Side-chain recognition of ribosomal protein uL29 by an antibody Fv

The target, bacterial large ribosomal subunit protein uL29: MKNYELREMDIAELKLQLQELNRTMFNLRYQKITNRLENNLRIRDVRREIARVNTIITEKTKSVERKA

The starting Fv: VH: QVQLQQSGSEMARPGASVKLPCKASGDISKVLAYHWVKQRHGHGPEWIGNILPKLDVENYAEKFKNKVTLTVDRSSRTVYMHLSRLTSEDSAVYYCTRLTYSGELDYWGQGTSLTVSS VL: DILMTQTPLSLPVSLGDQASISCRSSQNLLNSDGYNNFEWYLQRPGQSPKLLIYKVSNRASGVPDRFSGSGSGTDFTLKISRVEAEDLGIYYCFQSSRLPDTFGGGTKLEIK

Predicted complex (target, then binder):
Amino acid sequence: MKNYELREMDIAELKLQLQELNRTMFNLRYQKITNRLENNLRIRDVRREIARVNTIITEKTKSVERKA
Amino acid sequence: QVQLQQSGSEMARPGASVKLPCKASGDISKVLAYHWVKQRHGHGPEWIGNILPKLDVENYAEKFKNKVTLTVDRSSRTVYMHLSRLTSEDSAVYYCTRLTYSGELDYWGQGTSLTVSS
Amino acid sequence: DILMTQTPLSLPVSLGDQASISCRSSQNLLNSDGYNNFEWYLQRPGQSPKLLIYKVSNRASGVPDRFSGSGSGTDFTLKISRVEAEDLGIYYCFQSSRLPDTFGGGTKLEIK
Repeated sequence: MKNYELREMDIAELKLQLQELNRTMFNLRYQKITNRLENNLRIRDVRREIARVNTIITEKTKSVERKA
Repeated sequence: QVQLQQSGSEMARPGASVKLPCKASGDISKVLAYHWVKQRHGHGPEWIGNILPKLDVENYAEKFKNKVTLTVDRSSRTVYMHLSRLTSEDSAVYYCTRLTYSGELDYWGQGTSLTVSS
Repeated sequence: DILMTQTPLSLPVSLGDQASISCRSSQNLLNSDGYNNFEWYLQRPGQSPKLLIYKVSNRASGVPDRFSGSGSGTDFTLKISRVEAEDLGIYYCFQSSRLPDTFGGGTKLEIK
């Protein structure tokens, strides 16, 4: 549940998590289109996590740009 | 020190089911994904699927989706692979691995050797 | 599914030779971030696979600099500048850009 834990990761680690989440989301959407998805709440949960990770990447990117 | 602990050997009869454990030595919810790999003797590895414990979401290769179910038990910090309707073709070494924070699968369990025979 | 095709299937060498192993993917592995999630593994007899190279060209911790990876998109190469006895075994390429993850068929590096 922890934005705290995500914020301790560097940008490279967060981008890795985003890559895994994005390809999982693609797979879930494919399952929904083919009527094979049993739990539609999984799409919502993955979408929320993607949003959290993107927010933290943006925060860290702006912080790095100011220090540069 | 082993960070993913698997049982060494498992035996089962054709038609049975088996549940292979992979015990993590850390907070299981901090790992994005746990992966399972099958390797039959004399053959290359095959990716079976993964589970994202934080979200309780699984992905399976098409070949394994009717054979394998991945689950997580947070209280015991253990990921399980359930294999059903076993045949001799399920005899293999099964590895669990986890995605590292640097983006590679370099934390591999030692593997479980499953033997399916009458 | 992305097919990973390795060549050669068997590569006999003498110690000290240069070795080169090729892997081709059936689809472009480039992610939107500009990275190819492509790895090389070595499996010695009786052992689990061991990561050598990740993201095409980055050596994993403890991997000697005689190992180098290169490539992009669909064509990837692993080179060993001077083969040592500990390098013998089966090399597998692996992609995790698209689900399902897939391995190549392997290249056996062996002494002739």

The site was mostly helical. VH CDR-H2 faced target residues T24, L28, R42, V46 and E49, CDR-H1 and CDR-H3 lay toward M9, E13, Q17 and E20, and VL met Q19, R23 and N27. Numbering is sequential along each chain, and residues without a VH or VL label belong to the target. All structures were computed, and every statement about binding rests on prediction rather than measurement. Each step was compared with the template, the best design up to that point.

1. VH L52->A + VL D33->V + VL D101->R was expected to be a weaker binder. The original side chains had packed against T24, hydrogen-bonded to Q19 and formed a salt bridge with R23, respectively. The variant could not be placed reliably, although arginine facing R23 would plausibly be repelled.

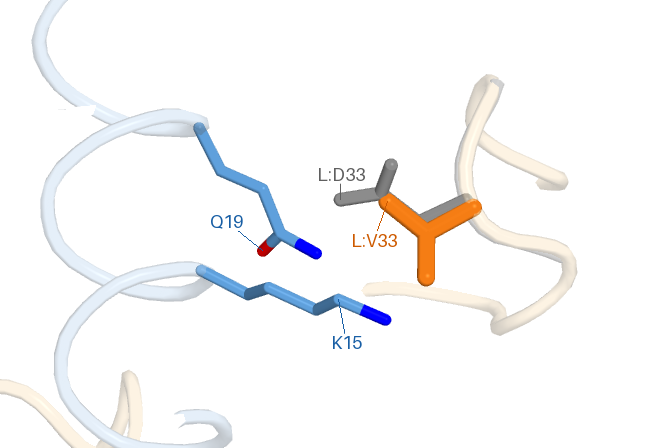
VL D33->V near K15 and Q19, with the variant overlaid on the earlier pose, the old side chain gray, the new one orange and target residues blue. These views use one predicted model apiece and draw its polar contacts as dashes; the description keeps to bonds found in a majority of the models.

2. VH L55->I + VL S97->R + VL R98->Q gave what was expected to be a much stronger binder, and became the template. The branched isoleucine kept leucine's contact with E49 but left D45 and V46, while both VL positions stayed peripheral. VH L32 gained packing against L16, yet VH K54 lost its bridge to E49. These contacts did not explain so large a gain.

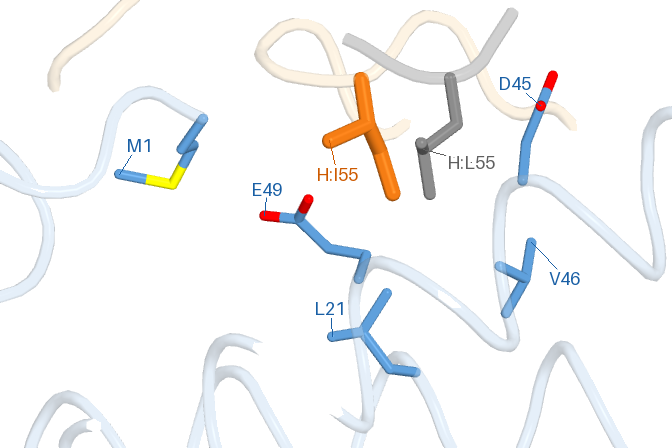
VH L55->I with M1, L21, D45, V46 and E49.

3. A weaker binder was expected from VH L99->M + VL Y35->V. Methionine only grazed E20, where leucine had packed, and valine could not reproduce the tyrosine's hydrogen bond to Q19. VL N37 also lost its bond to Q19.

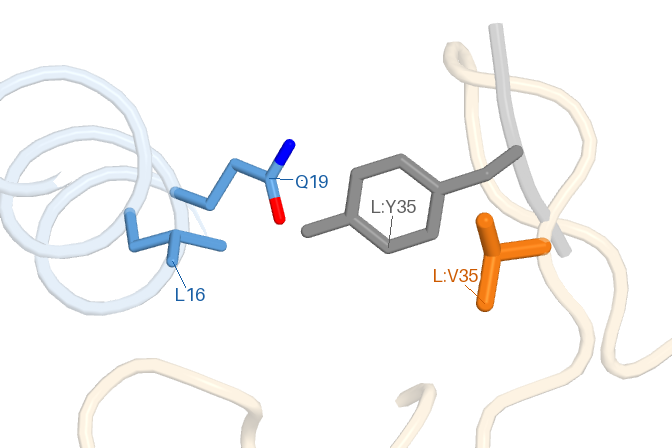
VL Y35->V with L16 and Q19.

4. VH D56->G + VL Y35->F left predicted binding about unchanged, and the template stayed. Glycine lost a backbone hydrogen bond to R42, and the bonds from VL Y35 and VL N37 to Q19 disappeared again. Those bonds therefore seemed dispensable, pointing to the lost ring or the methionine as the cost in step 3.

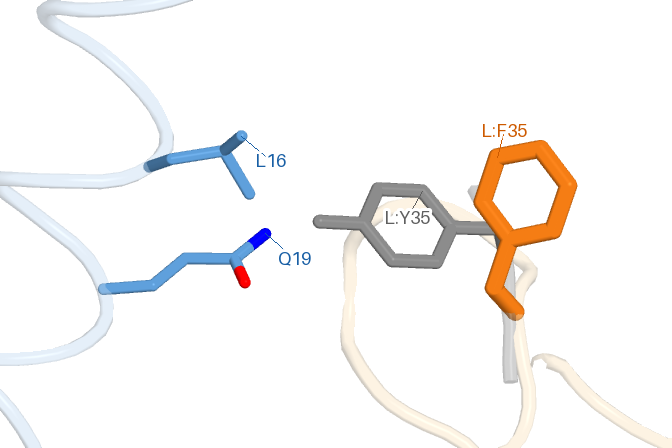
VL Y35->F with L16 and Q19.

5. With VH N59->L + VL Q98->W, the Fv was expected to bind more weakly. Leucine packed against R23 and N27 but lacked the amide that had hydrogen-bonded to T24, a possible cause. Tryptophan found no lasting contact where glutamine had brushed R23 and F26.

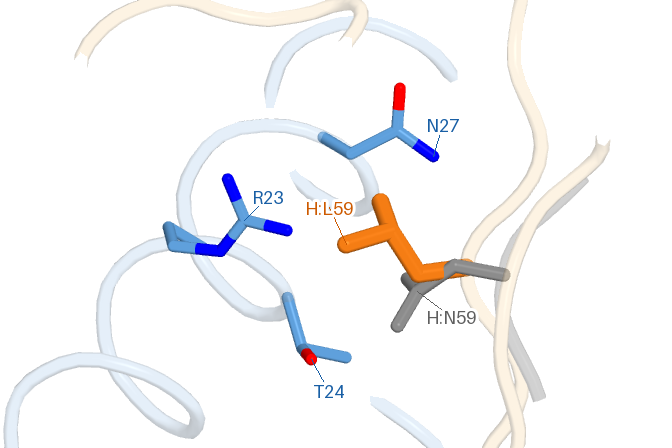
VH N59->L with R23, T24 and N27.

6. VH L52->E + VL N31->T + VH L99->N was expected to be a much weaker binder. No dependable complex emerged. Both leucines had been near E20, so a new carboxylate and lost hydrophobic packing may have been unfavorable there. VL N31 had only skimmed Q19.

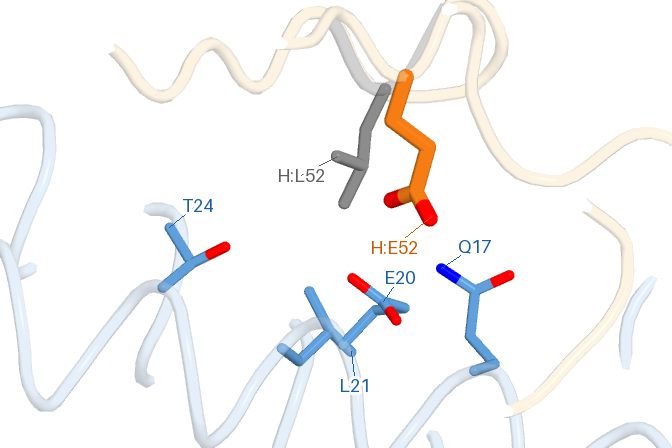
VH L52->E near Q17, E20, L21 and T24, with the variant overlaid on the earlier pose.

7. VH K54->R + VH E58->P yielded a new template, expected to be a stronger binder. Lysine had merely packed against M1. Arginine also reached L6, hydrogen-bonded to the K2 backbone and bridged E5 and E49, despite lying near R52. Its broad guanidinium group probably suited this acidic pair, though proline, which traded a salt bridge with R42 for packing, may have contributed.

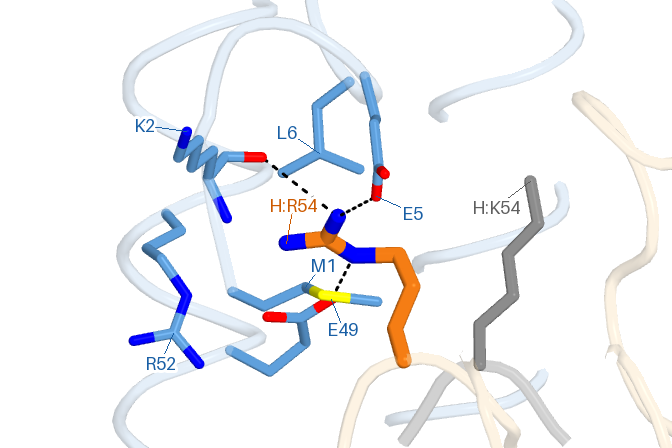
VH K54->R with M1, K2, E5, L6, E49 and R52.

8. Much weaker binding was predicted for VH S102->D + VL S96->I. Isoleucine preserved the backbone hydrogen bond to R23, aspartate lost serine's light touch on L16, and VH V57 left R42. Charge near a leucine may have been costly, but the contacts hardly accounted for the size of the drop.

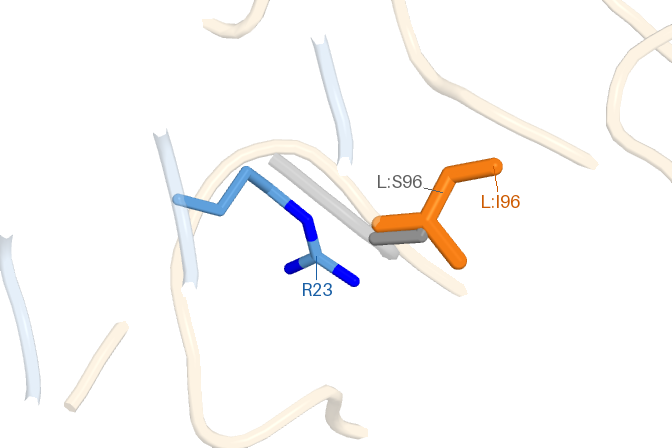
VL S96->I with R23.

9. VH L52->S + VH N59->R was expected to be a much weaker binder. Serine gave up leucine's packing against E20 and just reached Q17. Arginine bridged to E20 but lost asparagine's hydrogen bond to T24, and VH R54 lost its bond to K2. The new ion pair apparently could not compensate.

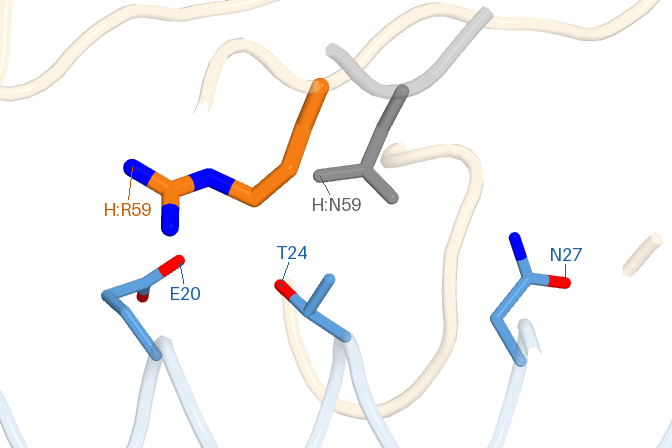
VH N59->R with E20, T24 and N27.

10. VH Y101->L + VL R97->K was expected to bind about as well as the template, which was retained. Leucine packed against E13 where tyrosine had met L16, and lysine remained as marginal to R23 as arginine had been.

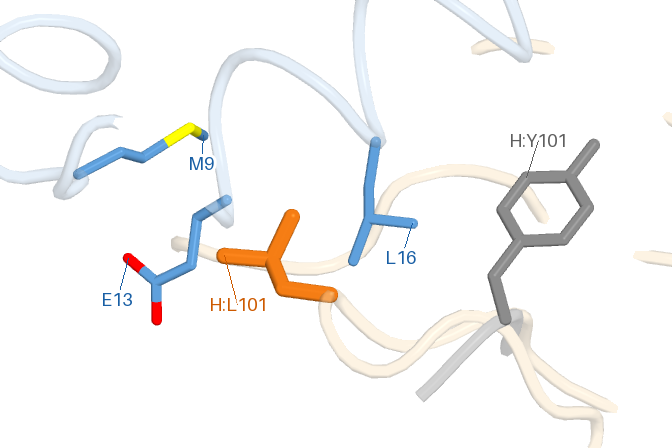
VH Y101->L with M9, E13 and L16, the old binder overlaid on the new pose.

11. For VH I55->H + VL R97->D + VL D101->V, the expectation was a much weaker binder. The pose shifted. Histidine hydrogen-bonded to Q17 and E49 and met L21 but abandoned V46, while the new aspartate made a backbone bond to R23. Valine erased the salt bridge to R23, a plausible part of the loss.

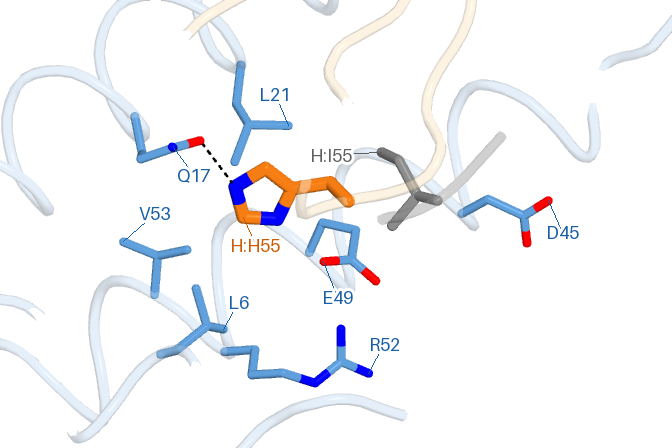
VH I55->H with L6, Q17, L21, D45, E49, R52 and V53.

12. VH L32->P + VH D56->G was expected to be a stronger binder and became the template. Proline kept the packing against L16 and exchanged packing on Q17 for a backbone hydrogen bond, while VH L52 gained L21. Position 56 had no stable contact before or after. Proline may have favorably restrained CDR-H1, but neither replacement was tested alone.

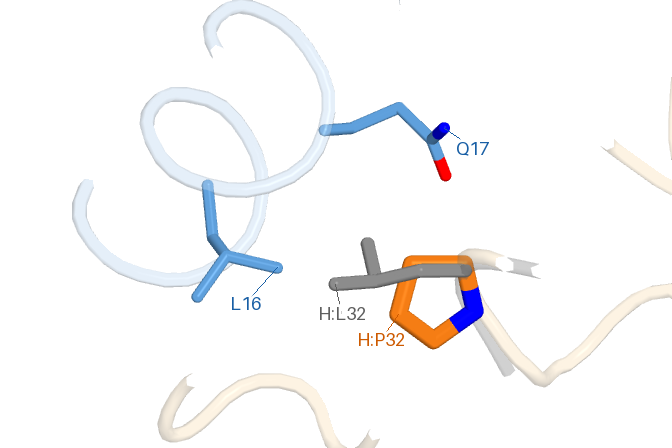
VH L32->P with L16 and Q17.

13. Predicted binding changed little with VH L99->V + VL D33->S + VL S96->R, which was not kept. Valine lost the packing on E20, and serine lost the hydrogen bond to Q19. Arginine maintained the bond to R23, as a main-chain interaction allows. New contacts from VH S29 and VH K30 may have offset the losses.

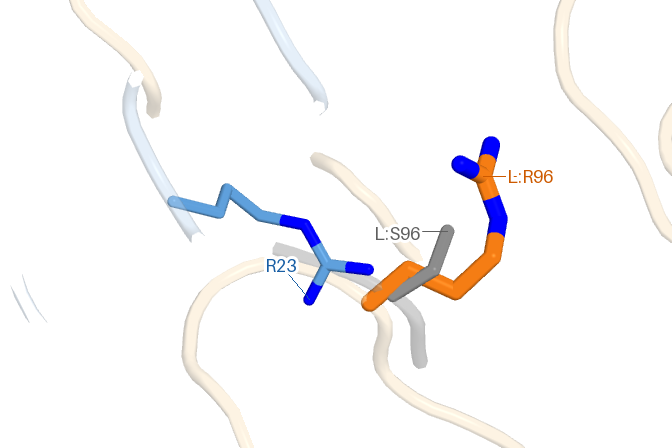
VL S96->R with R23.

14. VH Y101->K + VL F38->L was expected to be a comparable binder, so the template stood. Tyrosine had covered M9, E13 and L16 and hydrogen-bonded to Q17. Lysine met only E13, but with a salt bridge that perhaps compensated. VL position 38 stayed clear of the target.

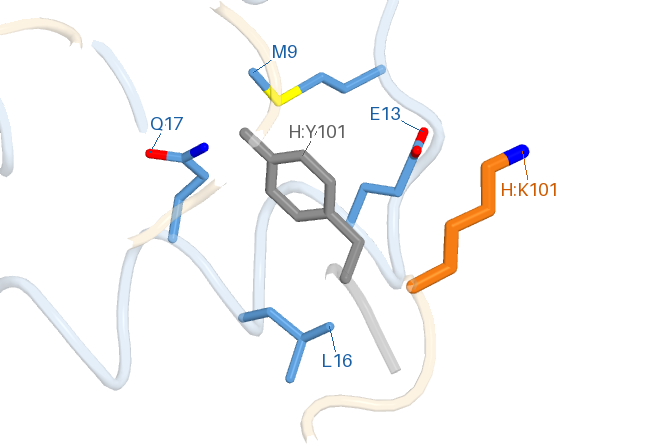
VH Y101->K with M9, E13, L16 and Q17.

15. VH Y101->K + VL D33->F made no appreciable difference to predicted binding and was set aside. Lysine again bridged E13, and phenylalanine exchanged the hydrogen bond to Q19 for packing against K15. This edge of the site appeared tolerant.

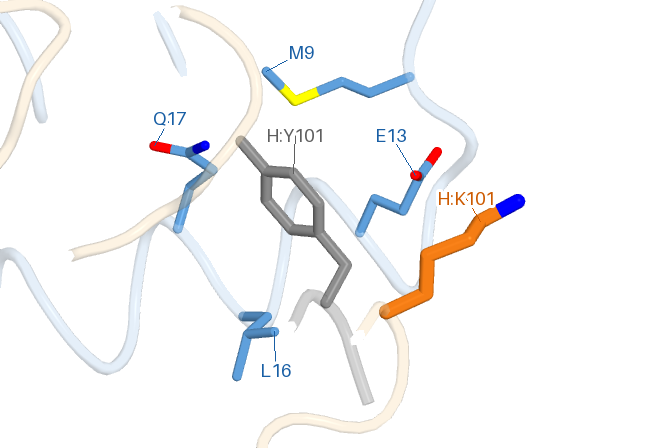
VH Y101->K with M9, E13, L16 and Q17.

16. A much weaker binder was expected from VH V57->E + VH N59->K. Glutamate bridged R42, where valine had packed, and still met V46. Lysine bridged E20 and kept the hydrogen bond to T24, but lost that to N27 and approached the positive R23. Repulsion and the cost of desolvating the charges may have outweighed the new bridges.

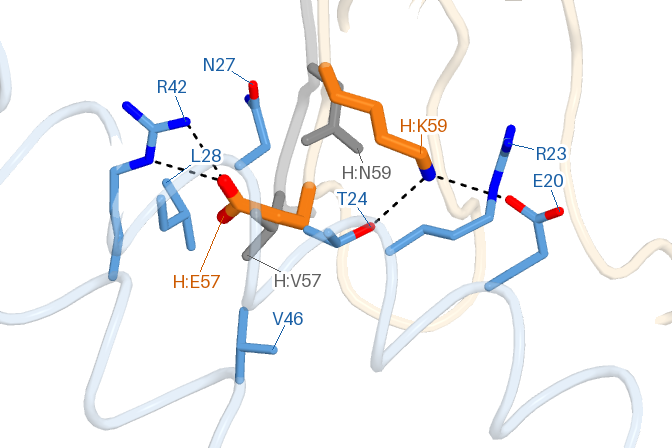
VH V57->E + VH N59->K with E20, R23, T24, N27, L28, R42 and V46.

17. VH Y101->W + VL D101->M was expected to be a weaker binder. Tryptophan kept E13 and L16 but lost M9 and Q17, and methionine reduced the salt bridge with R23 to packing. Since VH position 101 had tolerated other side chains, the lost charge was the likelier cause.

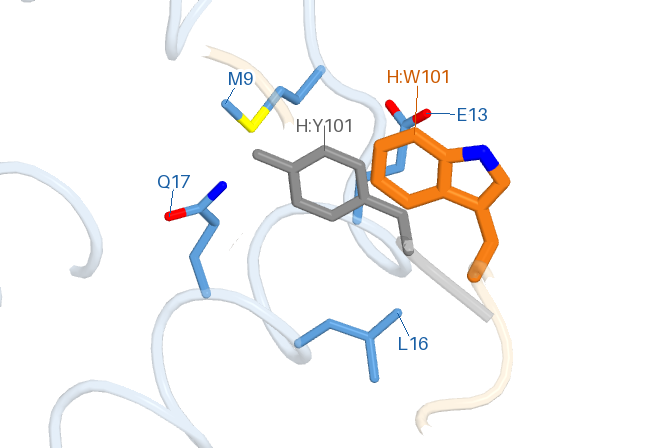
VH Y101->W with M9, E13, L16 and Q17.

The best design came from step 12 and was expected to be a much stronger binder than the starting Fv, with a confidently modelled interface. It carried VH L32->P + VH K54->R + VH L55->I + VH D56->G + VH E58->P + VL S97->R + VL R98->Q.

Its sequence: VH: QVQLQQSGSEMARPGASVKLPCKASGDISKVPAYHWVKQRHGHGPEWIGNILPRIGVPNYAEKFKNKVTLTVDRSSRTVYMHLSRLTSEDSAVYYCTRLTYSGELDYWGQGTSLTVSS VL: DILMTQTPLSLPVSLGDQASISCRSSQNLLNSDGYNNFEWYLQRPGQSPKLLIYKVSNRASGVPDRFSGSGSGTDFTLKISRVEAEDLGIYYCFQSRQLPDTFGGGTKLEIK

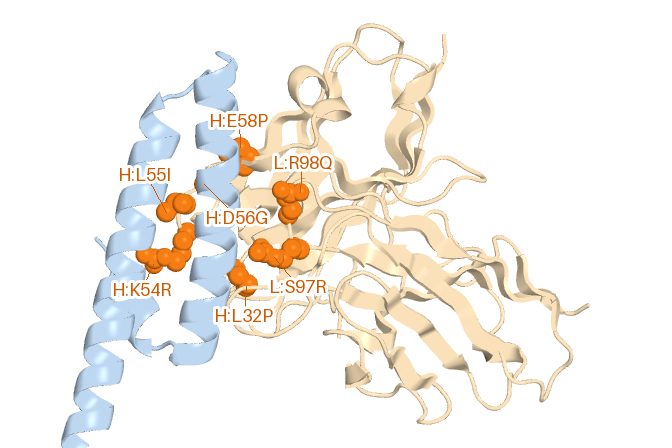
The final complex, with the target pale blue, the binder pale orange and side chains differing from the start as orange spheres.

Replacements always came in groups, so individual preferences remained inferences. The predictions favored arginine at VH 54 to span E5 and E49, and aspartate at VL 101 to pair with R23. They favored nonpolar side chains along the helices: VH P32 against L16, VH L52 against L21, VH I55 and VH V57 against V46, and VH P58 against R42. The small neutral amide of VH N59 suited T24 and N27. VH 101 and VL 33 accepted varied chemistry.

The changes to avoid, by these predictions, were removing the VL D101 charge, making VH 52 small or polar, and placing leucine or a long cation at VH 59. Charge at VH 57 or VH 102 was also suspect, and an added salt bridge did not reliably improve predicted binding.